The target was a BolA family transcriptional regulator from Enterobacterales: MKNSEIQKLLMTSLPLDKVYVDSDDNHHFKIVAIGEIFNKLNYVQKQQLIYQPLAKYISDQTIHAVSIKTYTPKEWSYNKKLM

The starting binder was an antibody Fv: VH: QVQLQQSGPGLVKPSGTLSLTCAVSGASVSDPYWWSWVRQSPGRGLEWIGGIFGSESKRYSPSLKSRVTMSVDQPKNQFSLHLTSVTAADTAVYYCARLGPRTAYWGQGTLVTVSS VL: DIQLTQSPSSLSVSVGDRVTITCRASQAILVILAWYQQKPGKAPKLLLYAADRLQSGVPSRFSGSGSGTDFTLTISSLQPEDFATYYCQHGNGYVFFGGGTKVEIK

Predicted complex (target, then binder):
């Protein structure tokens, strides 16, 4: 899968504010998801939320692995300043 | 602005096929969104029939799956519903919609009556 | 398969009243719940998404709460234009609607 396809799948499946996707091989993806929704979720729930739309593609080997980082918009604003 | 315009006959004979089309403007039907059909019987609530994600993935309500076909006409920027073997129980207002987690766009609705 | 159970099925209320509608999911859905308003002869209109976030242009008298299985829509002071039927909705690739709550004038 292409980075843009994963980004659009997540943005159209989940009430997120922004998604960034990076991959060197179109099989192992680094995902950064930004959303106010994360204010109400614990670490496991955040992972489950992002994993759920991807589960079909992981089970059929279109996606081999994902690394998921989640931020609220406020956390992302702070993280962006440190970068 | 995304707009959905429905067309199709409002009267279908029992055992026939219900066919509706939804024309999309302000977006492409090949965009990776859920292009969906929802119906509402008189005195009943909203019932999701199914949807197409982009021009590829299809999902149908389990209760209707055996009688439902959906398709995309990319050149005309339209998506369509076909429901076969209809009975009086299929009389409803039918909506096309683009259903998302933060937004929704709905067609105007089409009353389809199944009657001799 | 997920069932959404709304209660009550109808309400008889007056302008200015506080209205509370509940939606219960048959299994946990985190906060992936939307609320729709529908007036007779019109398509449904999205009011809230992600349980508590207002859609653009929706008055602040509408609010939502809940996570997991129990969700609530509240209208703090009912206005004449709020008489309508309200539906909760969840999506996970499949779409589920509650049975609706009709809010009527007393």
């Amino acid at each position: 899968m292409k980075n843009s396809e994963i980004q659009k799948l997540l943005m159209t499946s989940l009430p997120l504010d922004k998604v960034y996707v990076d991959s060197d091989d179109n099989h192992h993806f680094k995902i950064v998801a930004i959303g106010e929704i994360f204010n109400k979720l614990n670490y496991v729930q955040k992972q489950q939320l992002i994993y759920q739309p991807l589960a079909k593609y992981i089970s059929d080997q279109t996606i081999h692995a994902v690394s998921i980082k989640t931020y609220t918009p406020k956390e992302w604003s702070y993280n962006k300043k440190l970068m | 602005q995304v707009q959905l315009q429905q067309s199709g006959p409002g009267l279908v004979k029992p055992s026939g096929t219900l066919s509706l089309t939804c024309a999309v403007s302000g977006a492409s039907v090949s965009d990776p969104y859920w292009w969906s059909w929802v119906r509402q019987s008189p005195g009943r609530g909203l019932e999701w029939i199914g949807g197409i994600f982009g021009s590829e993935s299809k999902r149908y309500s389990p209760s209707l799956k055996s009688r439902v076909t959906m398709s995309v006409d990319q050149p005309k920027n339209q998506f369509s519903l076909h429901l076969t073997s209809v009975t009086a129980a299929d009389t409803a207002v039918y909506y096309c919609a683009r259903l998302g987690p933060r937004t929704a766009y709905w067609g105007q609705g089409t009353l389809v009556t199944v009657s001799s | 398969d997920i069932q959404l159970t709304q209660s009550p099925s109808s309400l008889s209320v007056s302008v200015g009243d506080r209205v509370t509608i509940t939606c219960r999911a048959s299994q946990a859905i985190l906060v992936i719940l939307a609320w729709y308003q529908q007036k007779p002869g019109k398509a449904p209109k999205l009011l809230l998404y992600a349980a508590d976030r207002l859609q653009s242009g929706v008055p602040s008298r509408f609010s939502g709460s809940g996570s997991g299985t129990d969700f609530t829509l509240t209208i703090s002071s009912l206005q004449p234009e709020d008489f309508a039927t309200y539906y909760c909705q969840h999506g996970n690739g499949y779409v589920f609607f509650g049975g609706g709550t009709k809010v009527e004038i007393k």

The site was largely helical. In the starting model, heavy CDR-H1 and CDR-H2 lay against target K8, L9 and T12, while CDR-H3 followed the target through its L14–L16 loop to D17. The light chain met target P15 and the surface around E36, I37, K40, Q45 and L49. Numbering is sequential along each chain, and binder residues are labelled heavy or light.

All structures and binding outcomes were computed predictions, not measurements. Each mutant was made from, and compared with, the best design up to that point, termed the working design.

## Mutant 1

Heavy P101M/R102I was classified by prediction as strongly affinity-reducing. In CDR-H3, the proline had packed against target T12–P15, while the arginine touched target P15, hydrogen-bonded to the L16 backbone and formed a salt bridge with D17. The mutant could not be placed reliably. Isoleucine can supply neither polar interaction, which may have contributed.

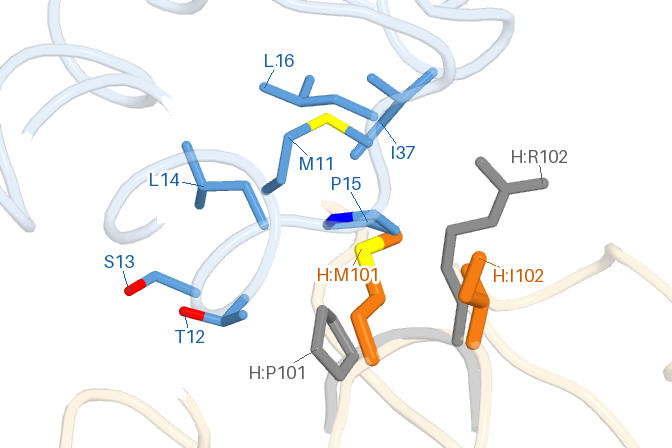
Heavy P101M/R102I overlaid on the earlier pose near target T12–L16, with old side chains gray, new ones orange and target residues blue. Dashes in these pictures mark polar contacts in a single prediction; only those that persist from model to model count as bonds in the text.

## Mutant 2

The affinity of heavy P32Y/Y33N/F53Y with light I32Y was estimated to be far below that of the working design. The original heavy residues had contacted target K8, T12 and L9, respectively, and light I32 had touched target P15 and L49. No dependable binding mode emerged, leaving the responsible replacement unidentified.

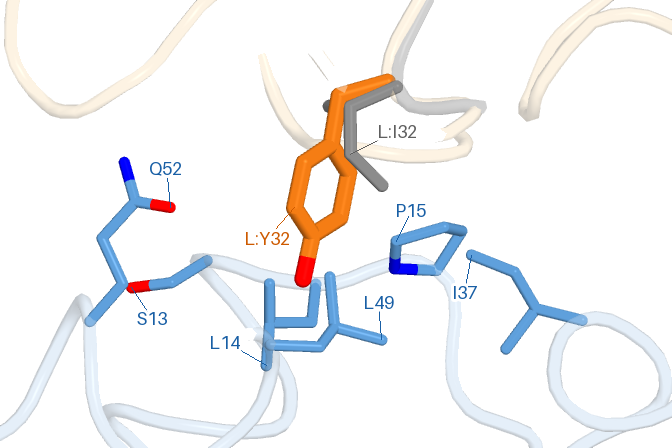
Light I32Y overlaid on the earlier pose near target P15, I37 and L49.

## Mutant 3

There was reason to expect much weaker binding from light L30P/V31F. In CDR-L1, the leucine had rested against target Q45 and L49, and the valine against target I37. The new contacts were uncertain. Proline restricts the backbone and might have reshaped the loop, but its effect was not separated from that of phenylalanine.

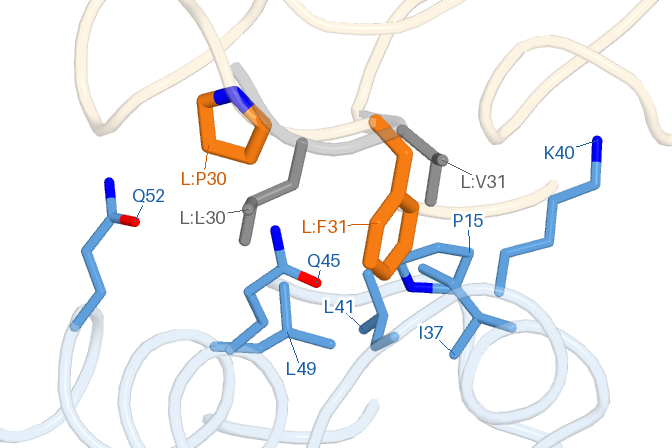
Light L30P/V31F superimposed on the earlier pose beside target I37, Q45 and L49.

## Mutant 4

In brief, heavy P101L with light I32S/Y49Q/R53V was predicted to be far worse. Heavy P101, light I32 and framework light Y49 had all gathered around target P15, while light R53 lay against target E36. The complex was not modelled with confidence. Polar serine and glutamine plausibly made poorer partners for the target's nonpolar proline ring.

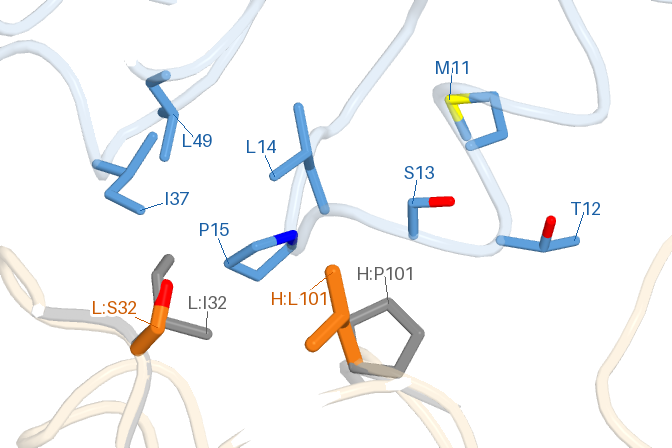
Heavy P101L and light I32S overlaid on the earlier pose near target T12–P15 and L49.

## Mutant 5

The predicted effect of heavy F53A with light R53G on target engagement was a large reduction. The CDR-H2 phenylalanine had packed against target L9, and the CDR-L2 arginine against target E36. No trustworthy pose was obtained, but both replacements removed most or all of a side chain and presumably its packing.

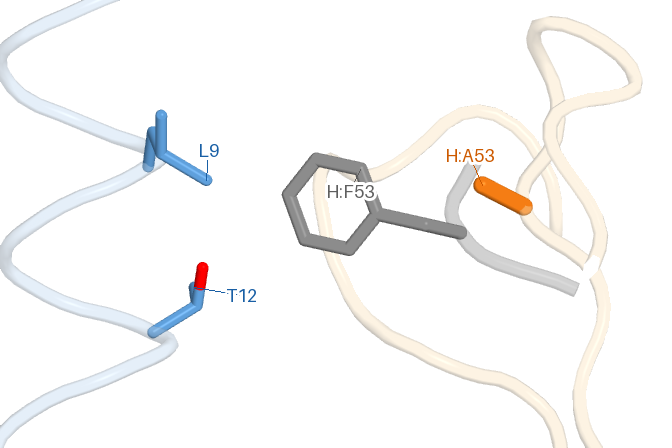
Heavy F53A superimposed on the earlier pose beside target L9 and T12.

## Mutant 6

The computed classification of heavy Y33S/P101V was strongly affinity-reducing. Both original residues had touched target T12, with the proline extending along target S13–P15. The mutant's placement was unreliable. Valine resembles proline in size but lacks its backbone-constraining ring, so altered loop shape was one possible cause, and loss of the aromatic tyrosine another.

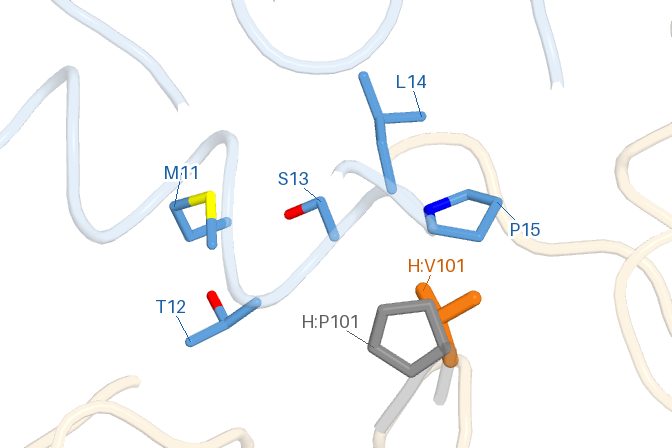
Heavy P101V beside target M11–P15.

## Mutant 7

Heavy R102K with light I32L had a higher estimated affinity than the working design, and both replacements were carried forward. Lysine preserved the packing on target P15, the hydrogen bond to the L16 backbone and the salt bridge with D17. Leucine likewise retained target P15 and L49. Charge and hydrophobicity were conserved, and the unchanged contacts did not explain the gain.

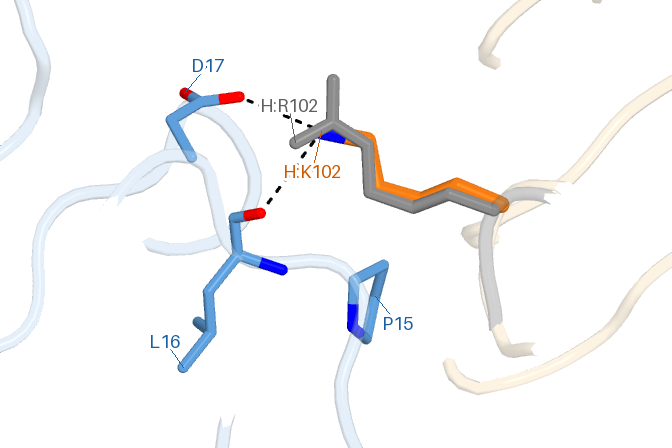
Heavy R102K with target P15, L16 and D17.

## Mutant 8

Heavy P101Q/K102P with light L30I/D52E was expected to bind much more weakly. The replacements altered both CDR-H3 residues facing target T12–D17, together with the light chain's packing on target Q45 and L49 and its salt bridge to K40. New contacts could not be assigned. Proline has no charge to pair with target D17, a likely liability.

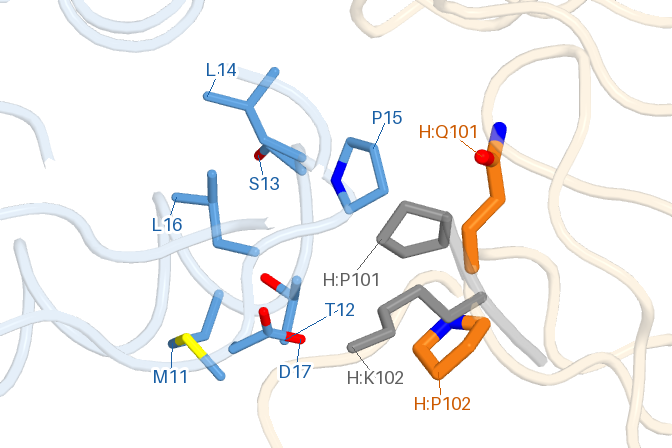
Heavy P101Q/K102P overlaid on the earlier pose along target M11–D17.

## Mutant 9

The prediction for heavy P101T with light R53K was, in short, far worse. The proline had covered target T12–P15 and the arginine had touched target E36, whereas the mutant had no well-defined pose. Because lysine conserved the positive charge, the lost proline seemed the likelier cause, although neither replacement was tested alone.

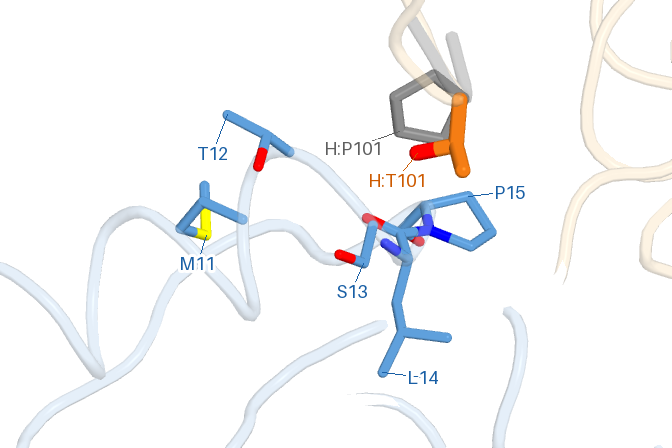
Heavy P101T beside target M11–P15.

## Mutant 10

With heavy Y33T and light L30I/D52W/N92R, modelled target engagement was comparable to that of the working design, which was retained. Heavy T33 lost the contact with target T12. Light I30 kept target L49 and exchanged Q45 for L41 and Q48. Light W52 gave up the salt bridge but packed against target E36 and K40, and light R92 in CDR-L3 turned a marginal contact with target Q52 into a hydrogen bond. Gains and losses may have cancelled.

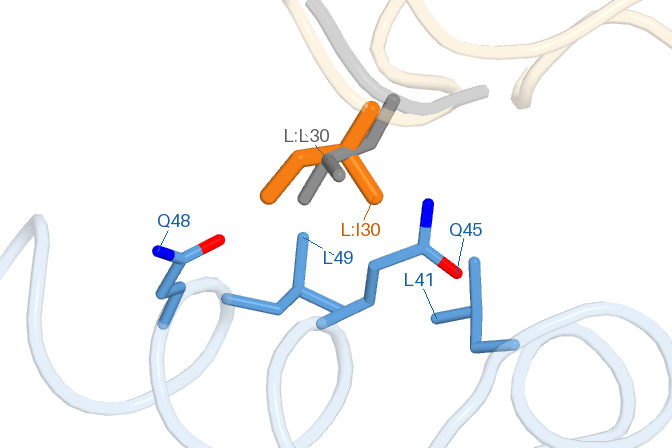
Light L30I among target L41, Q45, Q48 and L49.

## Mutant 11

Heavy W34I with light Y49F was classified by prediction as affinity-neutral and was not adopted. Neither side chain at heavy 34 made persistent contact with the target. Without the tyrosine hydroxyl, light F49 only grazed target P15, while heavy P32 gained packing on target T12. The hydroxyl therefore appeared dispensable in this combination.

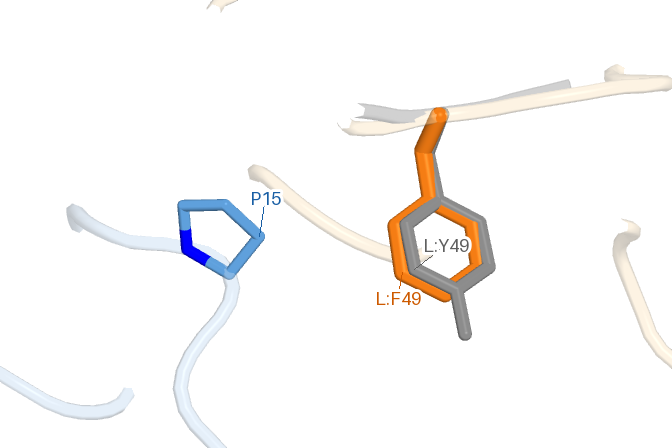
Light Y49F beside target P15.

## Mutant 12

The estimated affinity of light L30Y/V31I/A50S/R53E was far lower than that of the working design. The CDR-L1 pair had contacted target I37, Q45 and L49, and the CDR-L2 pair target P15 and E36. No reliable complex was obtained. Added bulk in CDR-L1, a hydroxyl beside target P15 and a negative charge near target E36 were all possible penalties.

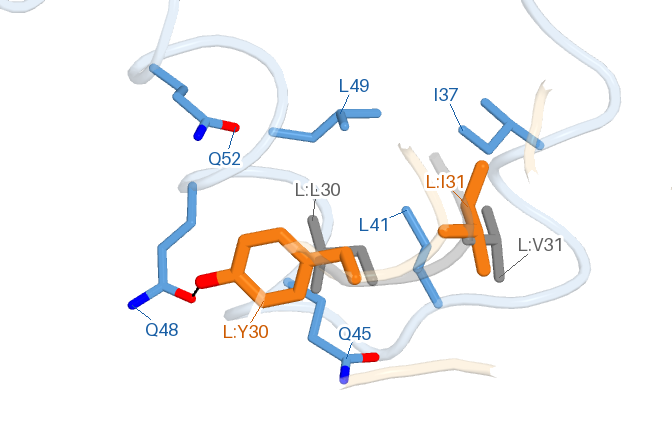
Light L30Y/V31I near target I37, L41, Q45 and L49.

## Mutant 13

There was reason to expect stronger binding from heavy S55G with light V31A, and this mutant became the working design. Although smaller than valine, light A31 kept target I37 and added K40, while neighbouring light L30 gained target L41. The shorter side chain may have let CDR-L1 settle closer. Heavy 55 made no stable contact before or after, but an indirect contribution from glycine remained possible.

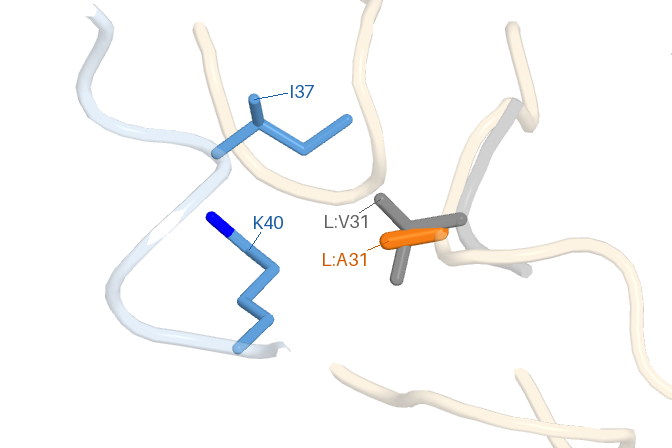
Light V31A with target I37 and K40.

## Mutant 14

In a word, the prediction for heavy P32Y/K58T/R59N/L99F was better, and all four replacements were kept. Heavy Y32 retained the proline's packing on target K8 and its backbone hydrogen bond to T12, and added packing on target L9 and T12. The other three positions had no lasting target contact, and light Y49 lost its packing on target P15. Broader coverage of the helix by the aromatic ring was a plausible, though unisolated, explanation. Heavy P32Y had also occurred in mutant 2, so its context evidently mattered.

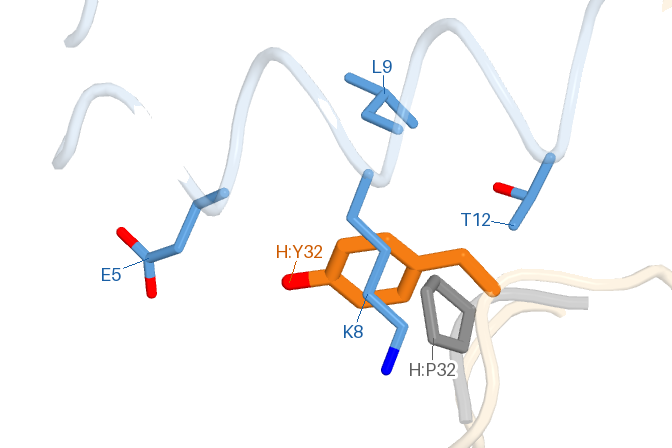
Heavy P32Y beside target E5, K8, L9 and T12.

## Mutant 15

Heavy F53M with light A31I reduced predicted target engagement relative to the working design. Methionine still packed against target L9, but light I31 lost the alanine's contacts with target I37 and K40. Like the original valine, isoleucine branches next to the backbone, a shape that may have fitted poorly here. Loss of the heavy chain's aromatic ring could also have contributed.

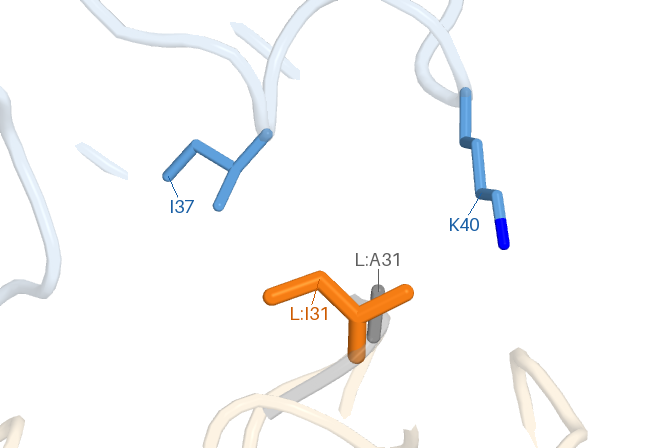
Light A31I near target I37 and K40.

## Mutant 16

Heavy Y32F/S57R/P101G with light D52R was computed to be strongly affinity-reducing. Heavy F32 lost packing on target T12 but kept the backbone hydrogen bond, and heavy R57 packed against target K56 where serine had hydrogen-bonded. Heavy G101 exchanged all packing along target T12–P15 for a backbone-to-backbone hydrogen bond with T12. Light R52 lost the salt bridge to target K40, as expected of a charge reversal.

Elsewhere, light L30 lost target L41 and Q48, and light A31 lost target I37. Renewed packing of light Y49 on target P15 and a salt bridge from light R53 to target D17 apparently did not compensate.

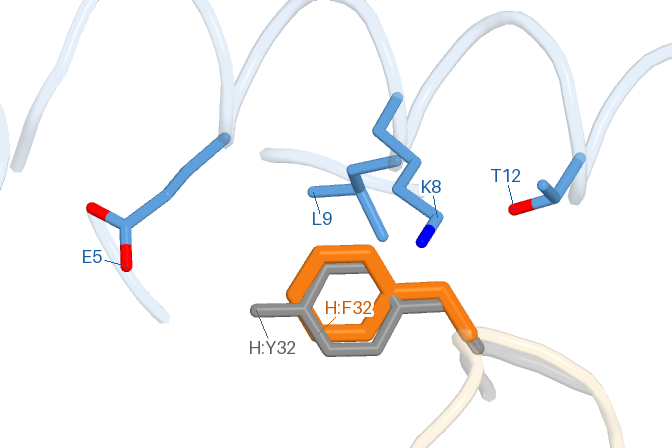
Heavy Y32F beside target E5, K8, L9 and T12.

## Mutant 17

The affinity of heavy F53L with light A31W was estimated to be close to that of the working design, which stayed unchanged. Heavy L53 only brushed target L9 and Y57, whereas light W31 kept target I37 and K40 and added L41. The extra hydrophobic packing may have offset the looser heavy-chain contact. Size alone thus did not account for the results at light 31.

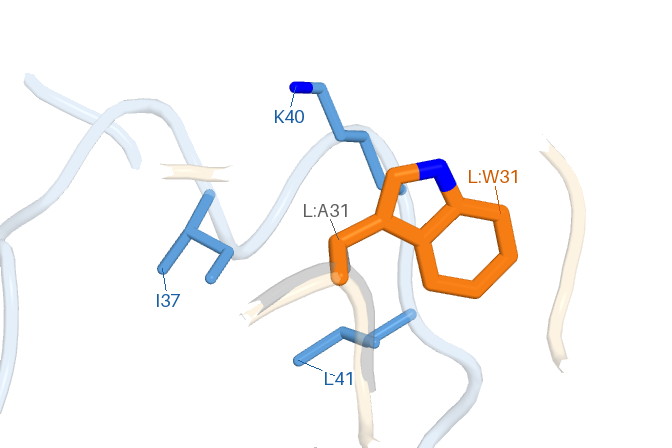
Light A31W with target I37, K40 and L41.

## Mutant 18

Much weaker binding was expected for heavy D31N/F53L/K102S with light R53E. Heavy 31 remained without stable contact, and heavy L53 again only grazed target L9 and Y57. Heavy S102, short and uncharged, lost the interactions with target P15, L16 and D17, probably a substantial part of the penalty. Light E53 left target E36 for a salt bridge with K40, and light A31 lost target I37.

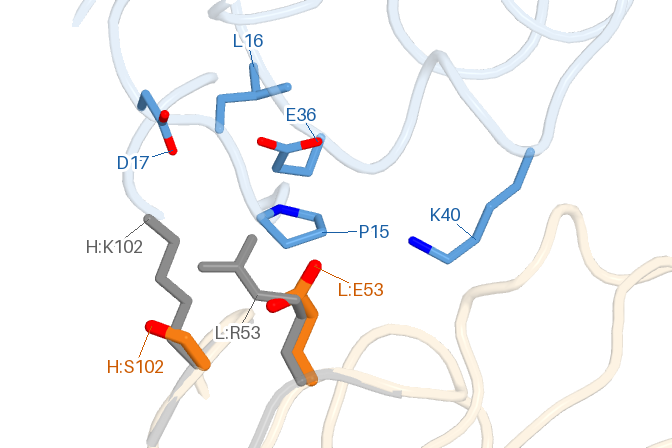
Light R53E and heavy K102S near target P15–D17, E36 and K40.

## Final design and site preferences

Mutant 14 was the best overall and was predicted to bind far better than the starting design, with a confidently modelled interface. It carried heavy P32Y/S55G/K58T/R59N/L99F/R102K and light V31A/I32L.

Its sequence was: VH: QVQLQQSGPGLVKPSGTLSLTCAVSGASVSDYYWWSWVRQSPGRGLEWIGGIFGGESTNYSPSLKSRVTMSVDQPKNQFSLHLTSVTAADTAVYYCARFGPKTAYWGQGTLVTVSS VL: DIQLTQSPSSLSVSVGDRVTITCRASQAILALLAWYQQKPGKAPKLLLYAADRLQSGVPSRFSGSGSGTDFTLTISSLQPEDFATYYCQHGNGYVFFGGGTKVEIK

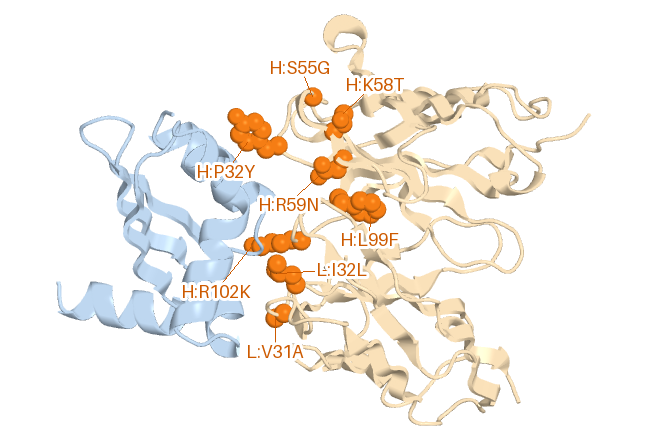
The final complex, with the target pale blue, the binder pale orange and side chains differing from the start as orange spheres.

Because every mutant combined replacements, preferences at single positions remained inferences. The predictions most consistently favored proline at heavy 101 against target T12–P15, followed by a long, positive side chain at heavy 102 to reach the target L16 backbone and D17. Along target K8, L9 and T12, they favored tyrosine at heavy 32 and phenylalanine at heavy 53, although leucine at the latter was tolerated in one combination.

On the light chain, they favored aliphatic residues at 30 and 32 for the hydrophobic surface of target P15, I37, L41 and L49, and alanine at light 31, where tryptophan was also accommodated. Light 52 could meet target K40 through an aspartate salt bridge or tryptophan packing, while light 53 was best left as arginine against target E36.

The predictions argued against replacing heavy P101 or light R53, removing the charge at heavy 102, placing isoleucine at light 31, or setting a positive charge at light 52 opposite target K40.